The target is ribose-5-phosphate isomerase from candidate-phylum bacteria.

Target sequence: MIYIASDHGGFELKEKIIGFLEHKGILVSNKGPFTYDLNDDYPDYVAPVISKMREDPGSKAIFLCRNGVGVSVLANKFKGIRAALSWNTEHARSSRNDDDSNVLALPSDHLSEEQAFNIVAAWLDTPFSNEERHIRRLEKVKNLEKSAHG

Starting minibinder: SRELRRLAEDSKRLQRDLIAAMADGDSLAELNAIVDGFPFPPEMKAVLKELLARFLAEHPGKFDPKSPRFREEVRQIVARGRAVGEAVIRRR

In silico complex, binder last:
Amino acid sequence: MIYIASDHGGFELKEKIIGFLEHKGILVSNKGPFTYDLNDDYPDYVAPVISKMREDPGSKAIFLCRNGVGVSVLANKFKGIRAALSWNTEHARSSRNDDDSNVLALPSDHLSEEQAFNIVAAWLDTPFSNEERHIRRLEKVKNLEKSAHG
Amino acid sequence: SRELRRLAEDSKRLQRDLIAAMADGDSLAELNAIVDGFPFPPEMKAVLKELLARFLAEHPGKFDPKSPRFREEVRQIVARGRAVGEAVIRRR
């Protein structure tokens, strides 16, 4: 499954991305917000997605806020989440190919609709390389995650 | 009217979001949270929740999002709720 969530800062772009993916025949589960609310906070929408991803190995998520940093920082606090804050297609491709990113964070204030659509398409279309060096690095990250157990 | 056009747009978005959630196997509580997230009249929300509860009770498990029958059943649930919402708006 592909999940999507934001705060008010990413709401409009989130709805555009859902429409773009729907037009391409790609199913996306919207976890909110469902209406614009200037007073909302992204953790309230992101945390339920992380819970769903824990139950669904191989799932991916797209998170949006104004600068993308908040949703990226939050997502990376959770074990097994590899969030990439991407602002262009080449970065998004490399995050998939090299790092097996399972979360794409988007800075809504810094992207046009067209830029966001191209980034999302590139990210979803790019498989993980499965190269030994990439696997080795990810295993080191995973082991440090276990040791840093708080 | 503008209010009726917003209701129509939000109903299409609800249908899209429900199809994906039900295909993912979301619980009734999770589906009800989606309904509650839209700015629908309380009477419309109540009808939608009742119809969703009945549908899930009759059809346990995950759904194929590409199934025309499944998509039509979700469309009918949303259409029935929308009719209630339209009636409420027209009485204002």
């Amino acid at each position: 499954m592909i999940y999507i969530a934001s705060d008010h800062g990413g709401f409009e772009l989130k709805e555009k991305i859902i429409g773009f993916l729907e037009h391409k025949g790609i199913l996306v589960s919207n976890k909110g917000p469902f209406t614009y609310d200037l007073n909302d906070d992204y953790p309230d929408y992101v945390a339920p997605v992380i819970s769903k991803m824990r139950e669904d190995p191989g799932s991916k998520a797209i998170f949006l806020c104004r600068n993308g940093v908040g949703v990226s920082v939050l997502a990376n606090k959770f074990k097994g989440i590899r969030a990439a804050l991407s602002w262009n297609t080449e970065h998004a491709r490399s995050s998939r190919n090299d790092d097996d990113s399972n979360v794409l964070a988007l800075p809504s204030d810094h992207l046009s609709e067209e830029q966001a659509f191209n980034i999302v398409a590139a990210w979803l279309d790019t498989p993980f390389s499965n190269e030994e060096r990439h696997i080795r690095r990810l295993e080191k990250v995973k082991n440090l995650e276990k040791s840093a157990h708080g | 009217s503008r209010e009726l056009r917003r209701l129509a747009e939000d109903s299409k978005r609800l249908q899209r979001d429900l199809i994906a959630a039900m295909a993912d196997g979301d619980s009734l509580a999770e589906l009800n949270a989606i309904v509650d997230g839209f700015p629908f009249p309380p009477e419309m929300k109540a009808v939608l929740k009742e119809l969703l509860a009945r549908f899930l009770a009759e059809h346990p498990g995950k759904f194929d999002p590409k199934s025309p029958r499944f998509r039509e059943e979700v469309r009918q649930i949303v259409a029935r709720g929308r009719a209630v919402g339209e009636a409420v708006i027209r009485r204002r």

All structures and binding effects here are computed rather than measured, and may be mistaken.

The first trial is I34->L, in the binder's second helix, where isoleucine rests against the target's F34. Grafting it onto the starting design greatly loosens the predicted grip. Leucine still meets that ring, so the contacts don't explain the loss; perhaps side-chain shape matters. The start remains our working design.

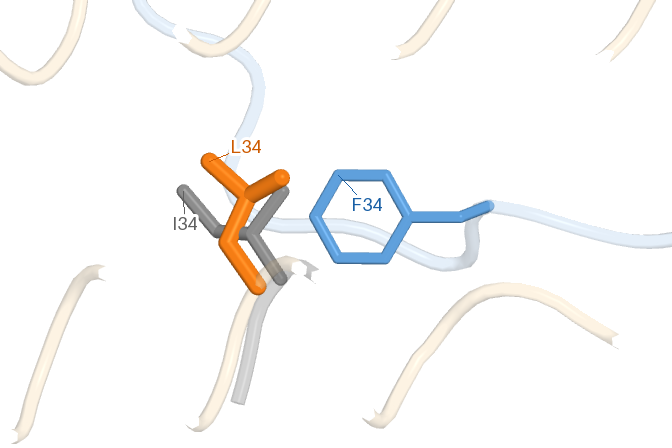
I34->L beside target F34, with the old side chain gray, the new one orange and the target blue. Dashes in these pictures mark polar contacts in a single prediction; the text follows the consensus of the predictions, so the two can differ.

Next is D26->Y, at a binder loop aspartate that forms salt bridges with target K31 and K52. Introducing it sharply decreases predicted affinity. Tyrosine lies against both lysines and hydrogen-bonds to target S29, but that apparently cannot replace a negative charge.

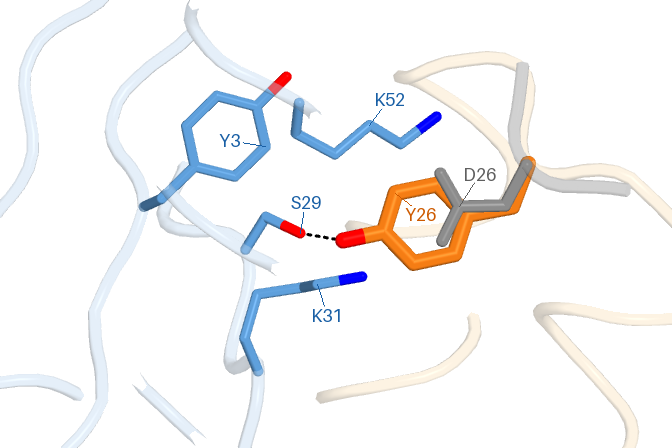
D26->Y with target Y3, S29, K31 and K52.

G37->L replaces a glycine in the second helix that only grazes target F34 and T35. The modelled interaction loses much of its strength, and the variant has no reliable placement. There may be too little room here for leucine.

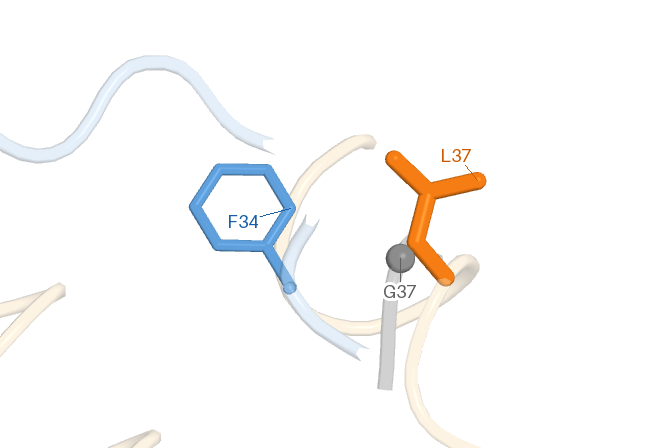
G37->L with target F34.

F38->A removes a binder loop's aromatic ring, which leans on target F34. Predicted affinity is far lower than the working design's. Alanine makes no lasting contact, and although binder D24 gains a salt bridge to target K31, the lost packing between rings probably matters more.

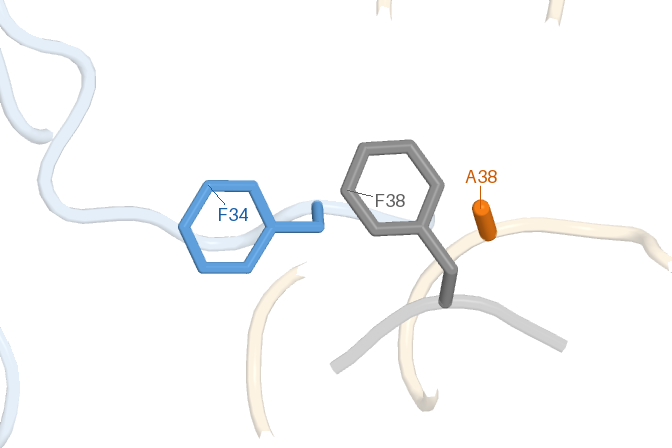
F38->A with target F34.

Now take E9->H, in the first helix, where the glutamate has no stable contact with the target. Carrying it, the binder is predicted to bind better. Histidine makes no stable contact either, so the contacts leave the gain unexplained. H9 joins the working design.

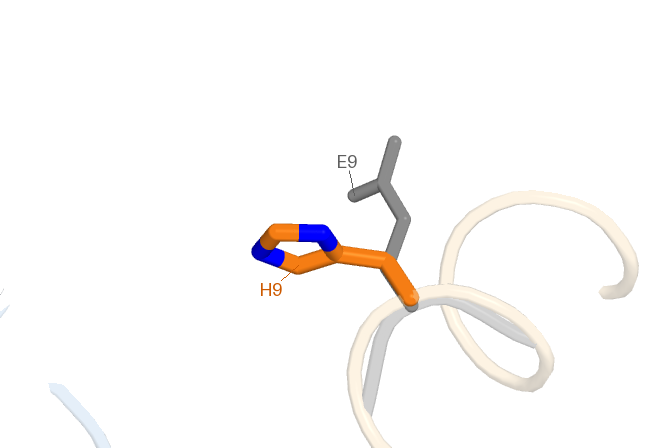
E9->H, with no target residue near enough to draw.

A83->E changes an alanine in the fourth helix that has no regular partner on the target. The modelled complex suggests about the same binding. Glutamate finds no partner either, which is probably why, and we keep A83.

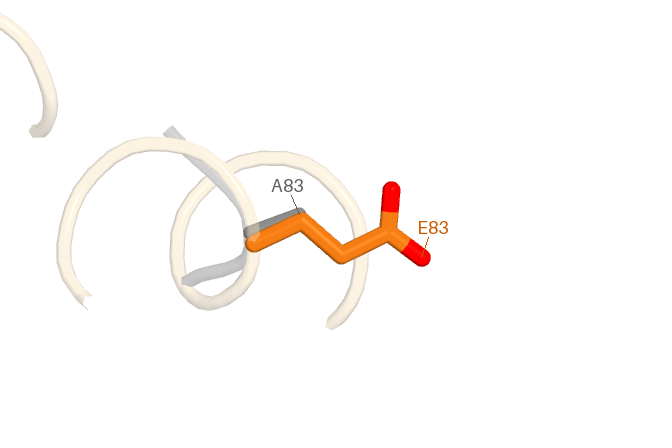
A83->E, with no target residue close enough to show.

Back in the first helix, R16->K replaces an arginine that pairs with target E15 and lies along I18 and E22. This substitution greatly loosens the working design's predicted grip, and no dependable pose emerges. Lysine keeps the charge, so arginine's reach and broad guanidinium group likely matter too.

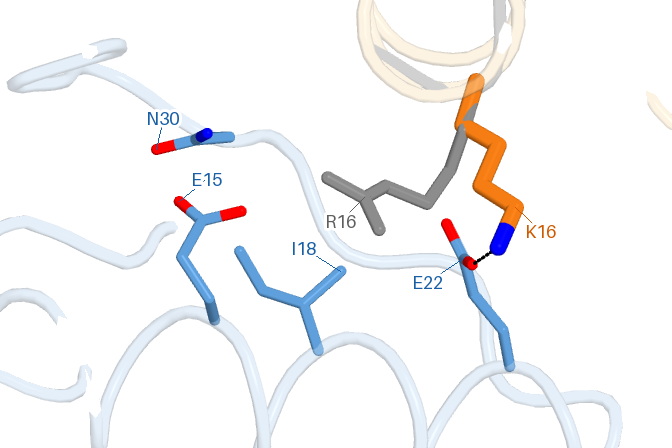
R16->K with target E15, I18, E22 and N30.

One turn away, R13->Q alters an arginine that makes a salt bridge to target E15 and a hydrogen bond to the backbone of target F34. Introducing it cuts predicted affinity steeply. The variant's placement is uncertain, but a shorter, neutral glutamine presumably cannot tie those sites together.

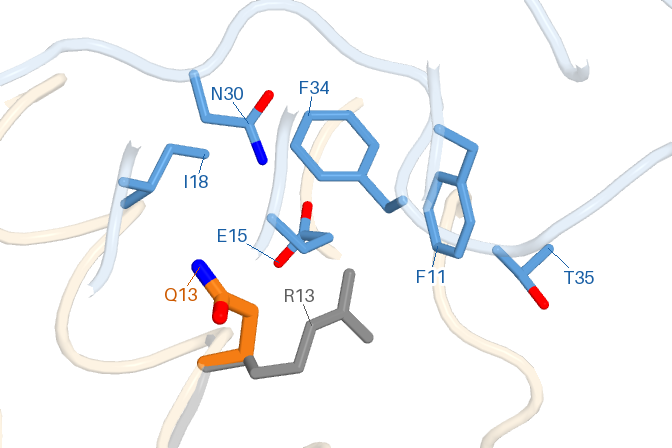
R13->Q, laid onto the earlier design's pose, with target F11, E15, I18, N30, F34 and T35.

R13->G removes that same side chain, the link to target E15 and the F34 backbone. The computed interaction is far weaker than the working design's, again without a trustworthy pose. Glycine offers nothing to replace those bonds and may also destabilize the helix.

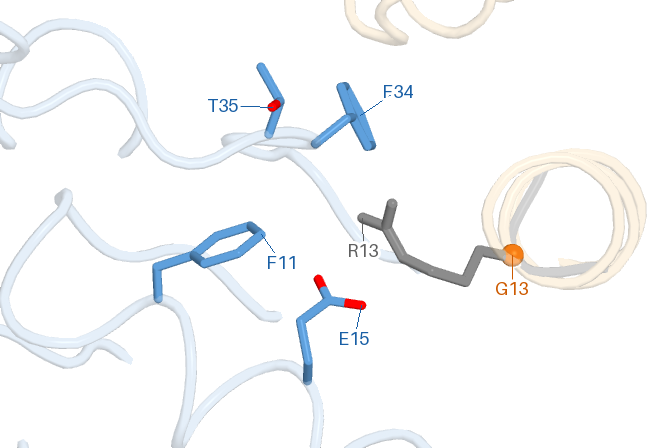
R13->G with target F11, E15, F34 and T35.

A20->V enlarges a first-helix alanine that nestles against target L27 and S29. Predicted affinity is much lower. Valine keeps those neighbours and also reaches target M1 and V28, but the added contact may mean crowding, and a beta-branched residue suits a helix less well.

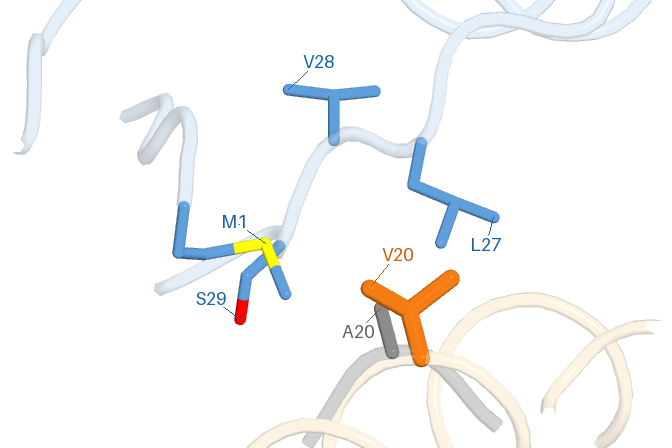
A20->V with target M1, L27, V28 and S29.

In the second helix, E30->D shortens a glutamate that forms a salt bridge with target K52. With this substitution, predicted binding is impaired, though less severely than in the previous trial. Aspartate holds no steady contact, suggesting that its charge falls short of the lysine.

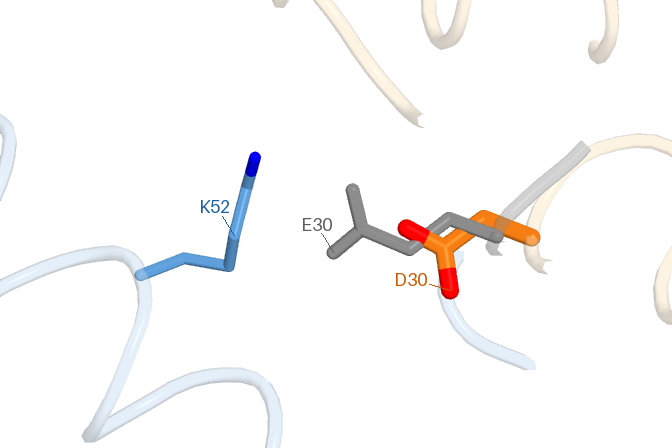
E30->D with target K52.

P65->A changes a binder loop proline that touches target L27. In the modelled complex, binding is essentially unchanged. Alanine touches the same leucine, so a small nonpolar group seems sufficient. The working design keeps proline.

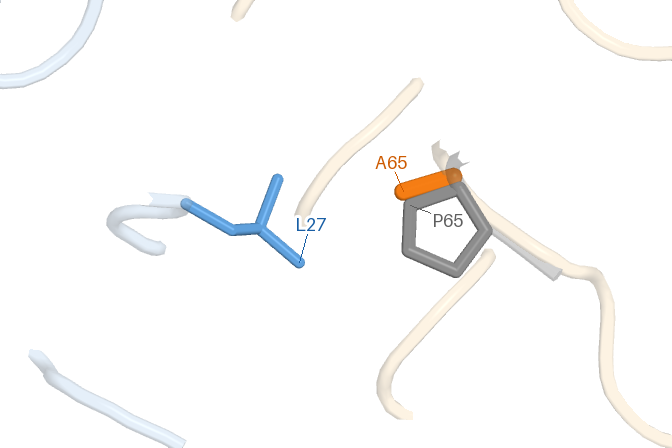
P65->A with target L27.

D17->N neutralizes a first-helix aspartate that sits against target N30 and hydrogen-bonds to it. Grafting it in leaves the predicted grip far looser. Asparagine contacts target N30 and F34 but lacks the hydrogen bond. Meanwhile, binder R16 leaves target E15 and I18 and pairs with E22, so D17 may also help position that arginine.

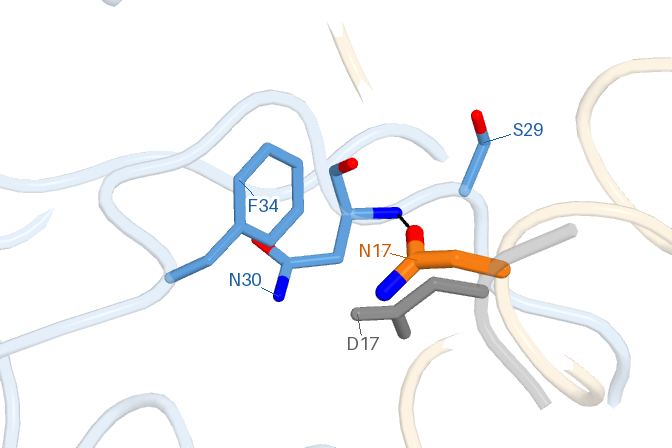
D17->N with target S29, N30 and F34.

R13->V returns us to the arginine that holds target E15 and the F34 backbone. Introducing valine greatly decreases predicted affinity. It only brushes E15, and a new hydrogen bond from the binder's G37 backbone to target T35 doesn't appear to compensate. Like glutamine and glycine, valine probably suffers for lacking arginine's charge and length.

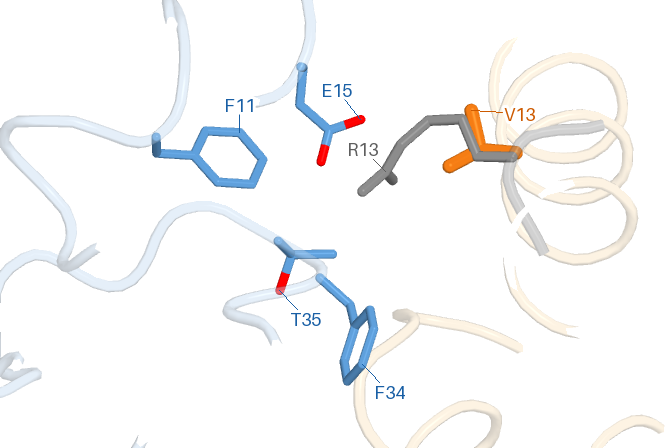
R13->V with target F11, E15, F34 and T35.

I34->M revisits the second-helix isoleucine resting on target F34. The predicted interaction gains strength over the working design. Methionine meets the same ring, so the contacts alone give no reason; its flexible, unbranched chain may fit better than isoleucine or leucine. We carry M34 forward alongside H9.

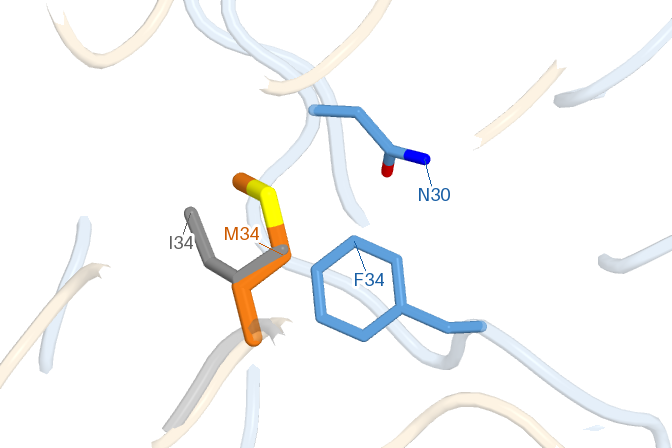
I34->M with target N30 and F34.

A20->L puts leucine where the first helix's alanine meets target L27 and S29. Predicted affinity is far lower than the new working design's. Like valine, leucine also spreads onto target M1 and V28. Binder D24 gains a salt bridge to target K31, while binder P39 comes off target T35, suggesting that the bulk shifts the binder.

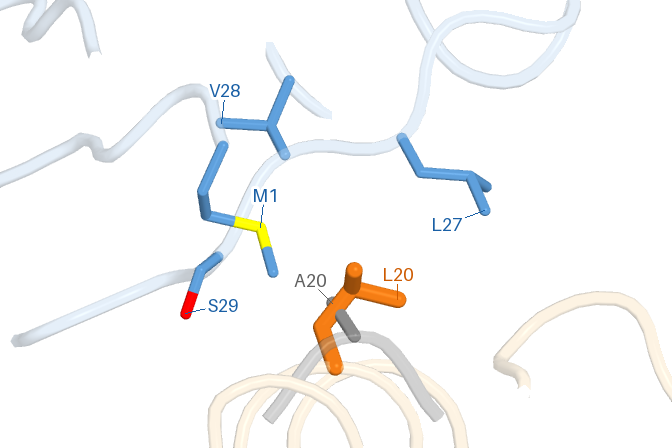
A20->L with target M1, L27, V28 and S29.

R16->E reverses the charge of the arginine that engages target E15, I18 and E22. Carrying it, the binder is severely impaired in predicted binding and has no well-defined pose. Repulsion from the target's glutamates is plausible, although the lysine trial suggests that losing arginine is costly in itself.

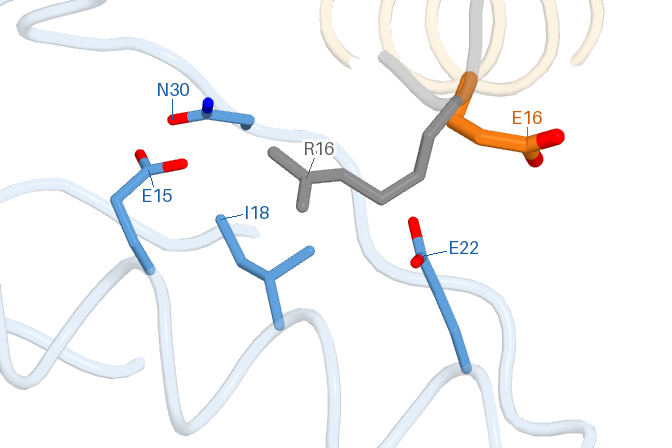
R16->E with target E15, I18, E22 and N30.

G81->A adds a methyl group in the fourth helix, where glycine makes no sustained target contact. The modelled complex suggests little change in binding. Alanine also stays out of the interface, the likely reason, and we keep G81.

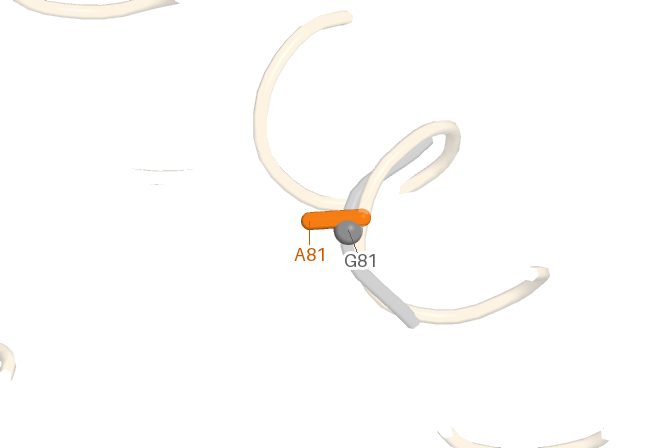
G81->A, with no target residue within drawing range.

The best design overall is E9->H/I34->M, which has a confidently modelled interface and is predicted to bind far better than the start.

Its sequence: SRELRRLAHDSKRLQRDLIAAMADGDSLAELNAMVDGFPFPPEMKAVLKELLARFLAEHPGKFDPKSPRFREEVRQIVARGRAVGEAVIRRR

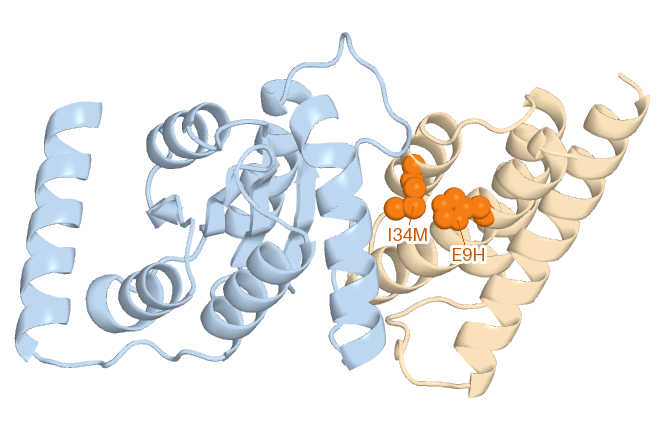
The whole final complex, with the target pale blue, the binder pale orange and the E9->H/I34->M side chains as orange spheres.

So what does this target want? On the binder's first helix, the predictions favor arginines at 13 and 16, both reaching target E15, an aspartate at 17 to hydrogen-bond with target N30, and a small alanine at 20 against target L27 and S29. They favor acids facing the target's lysines: aspartate at 26 for K31 and K52, and the longer glutamate at 30 for K52. Around target F34, they favor a binder with methionine at 34, glycine at 37 and phenylalanine at 38. Histidine at 9 helps for reasons the contacts don't reveal, while positions 65, 81 and 83 tolerate the substitutions tried.

The predictions argue against replacing either arginine, even with lysine at 16, and against neutralizing 17 or 26, shortening 30 or 38, adding bulk at 20 or 37, or putting leucine at 34. Across this modelled interface, a similar side chain or an extra contact counts for less than having the charge, reach and shape that suit the site.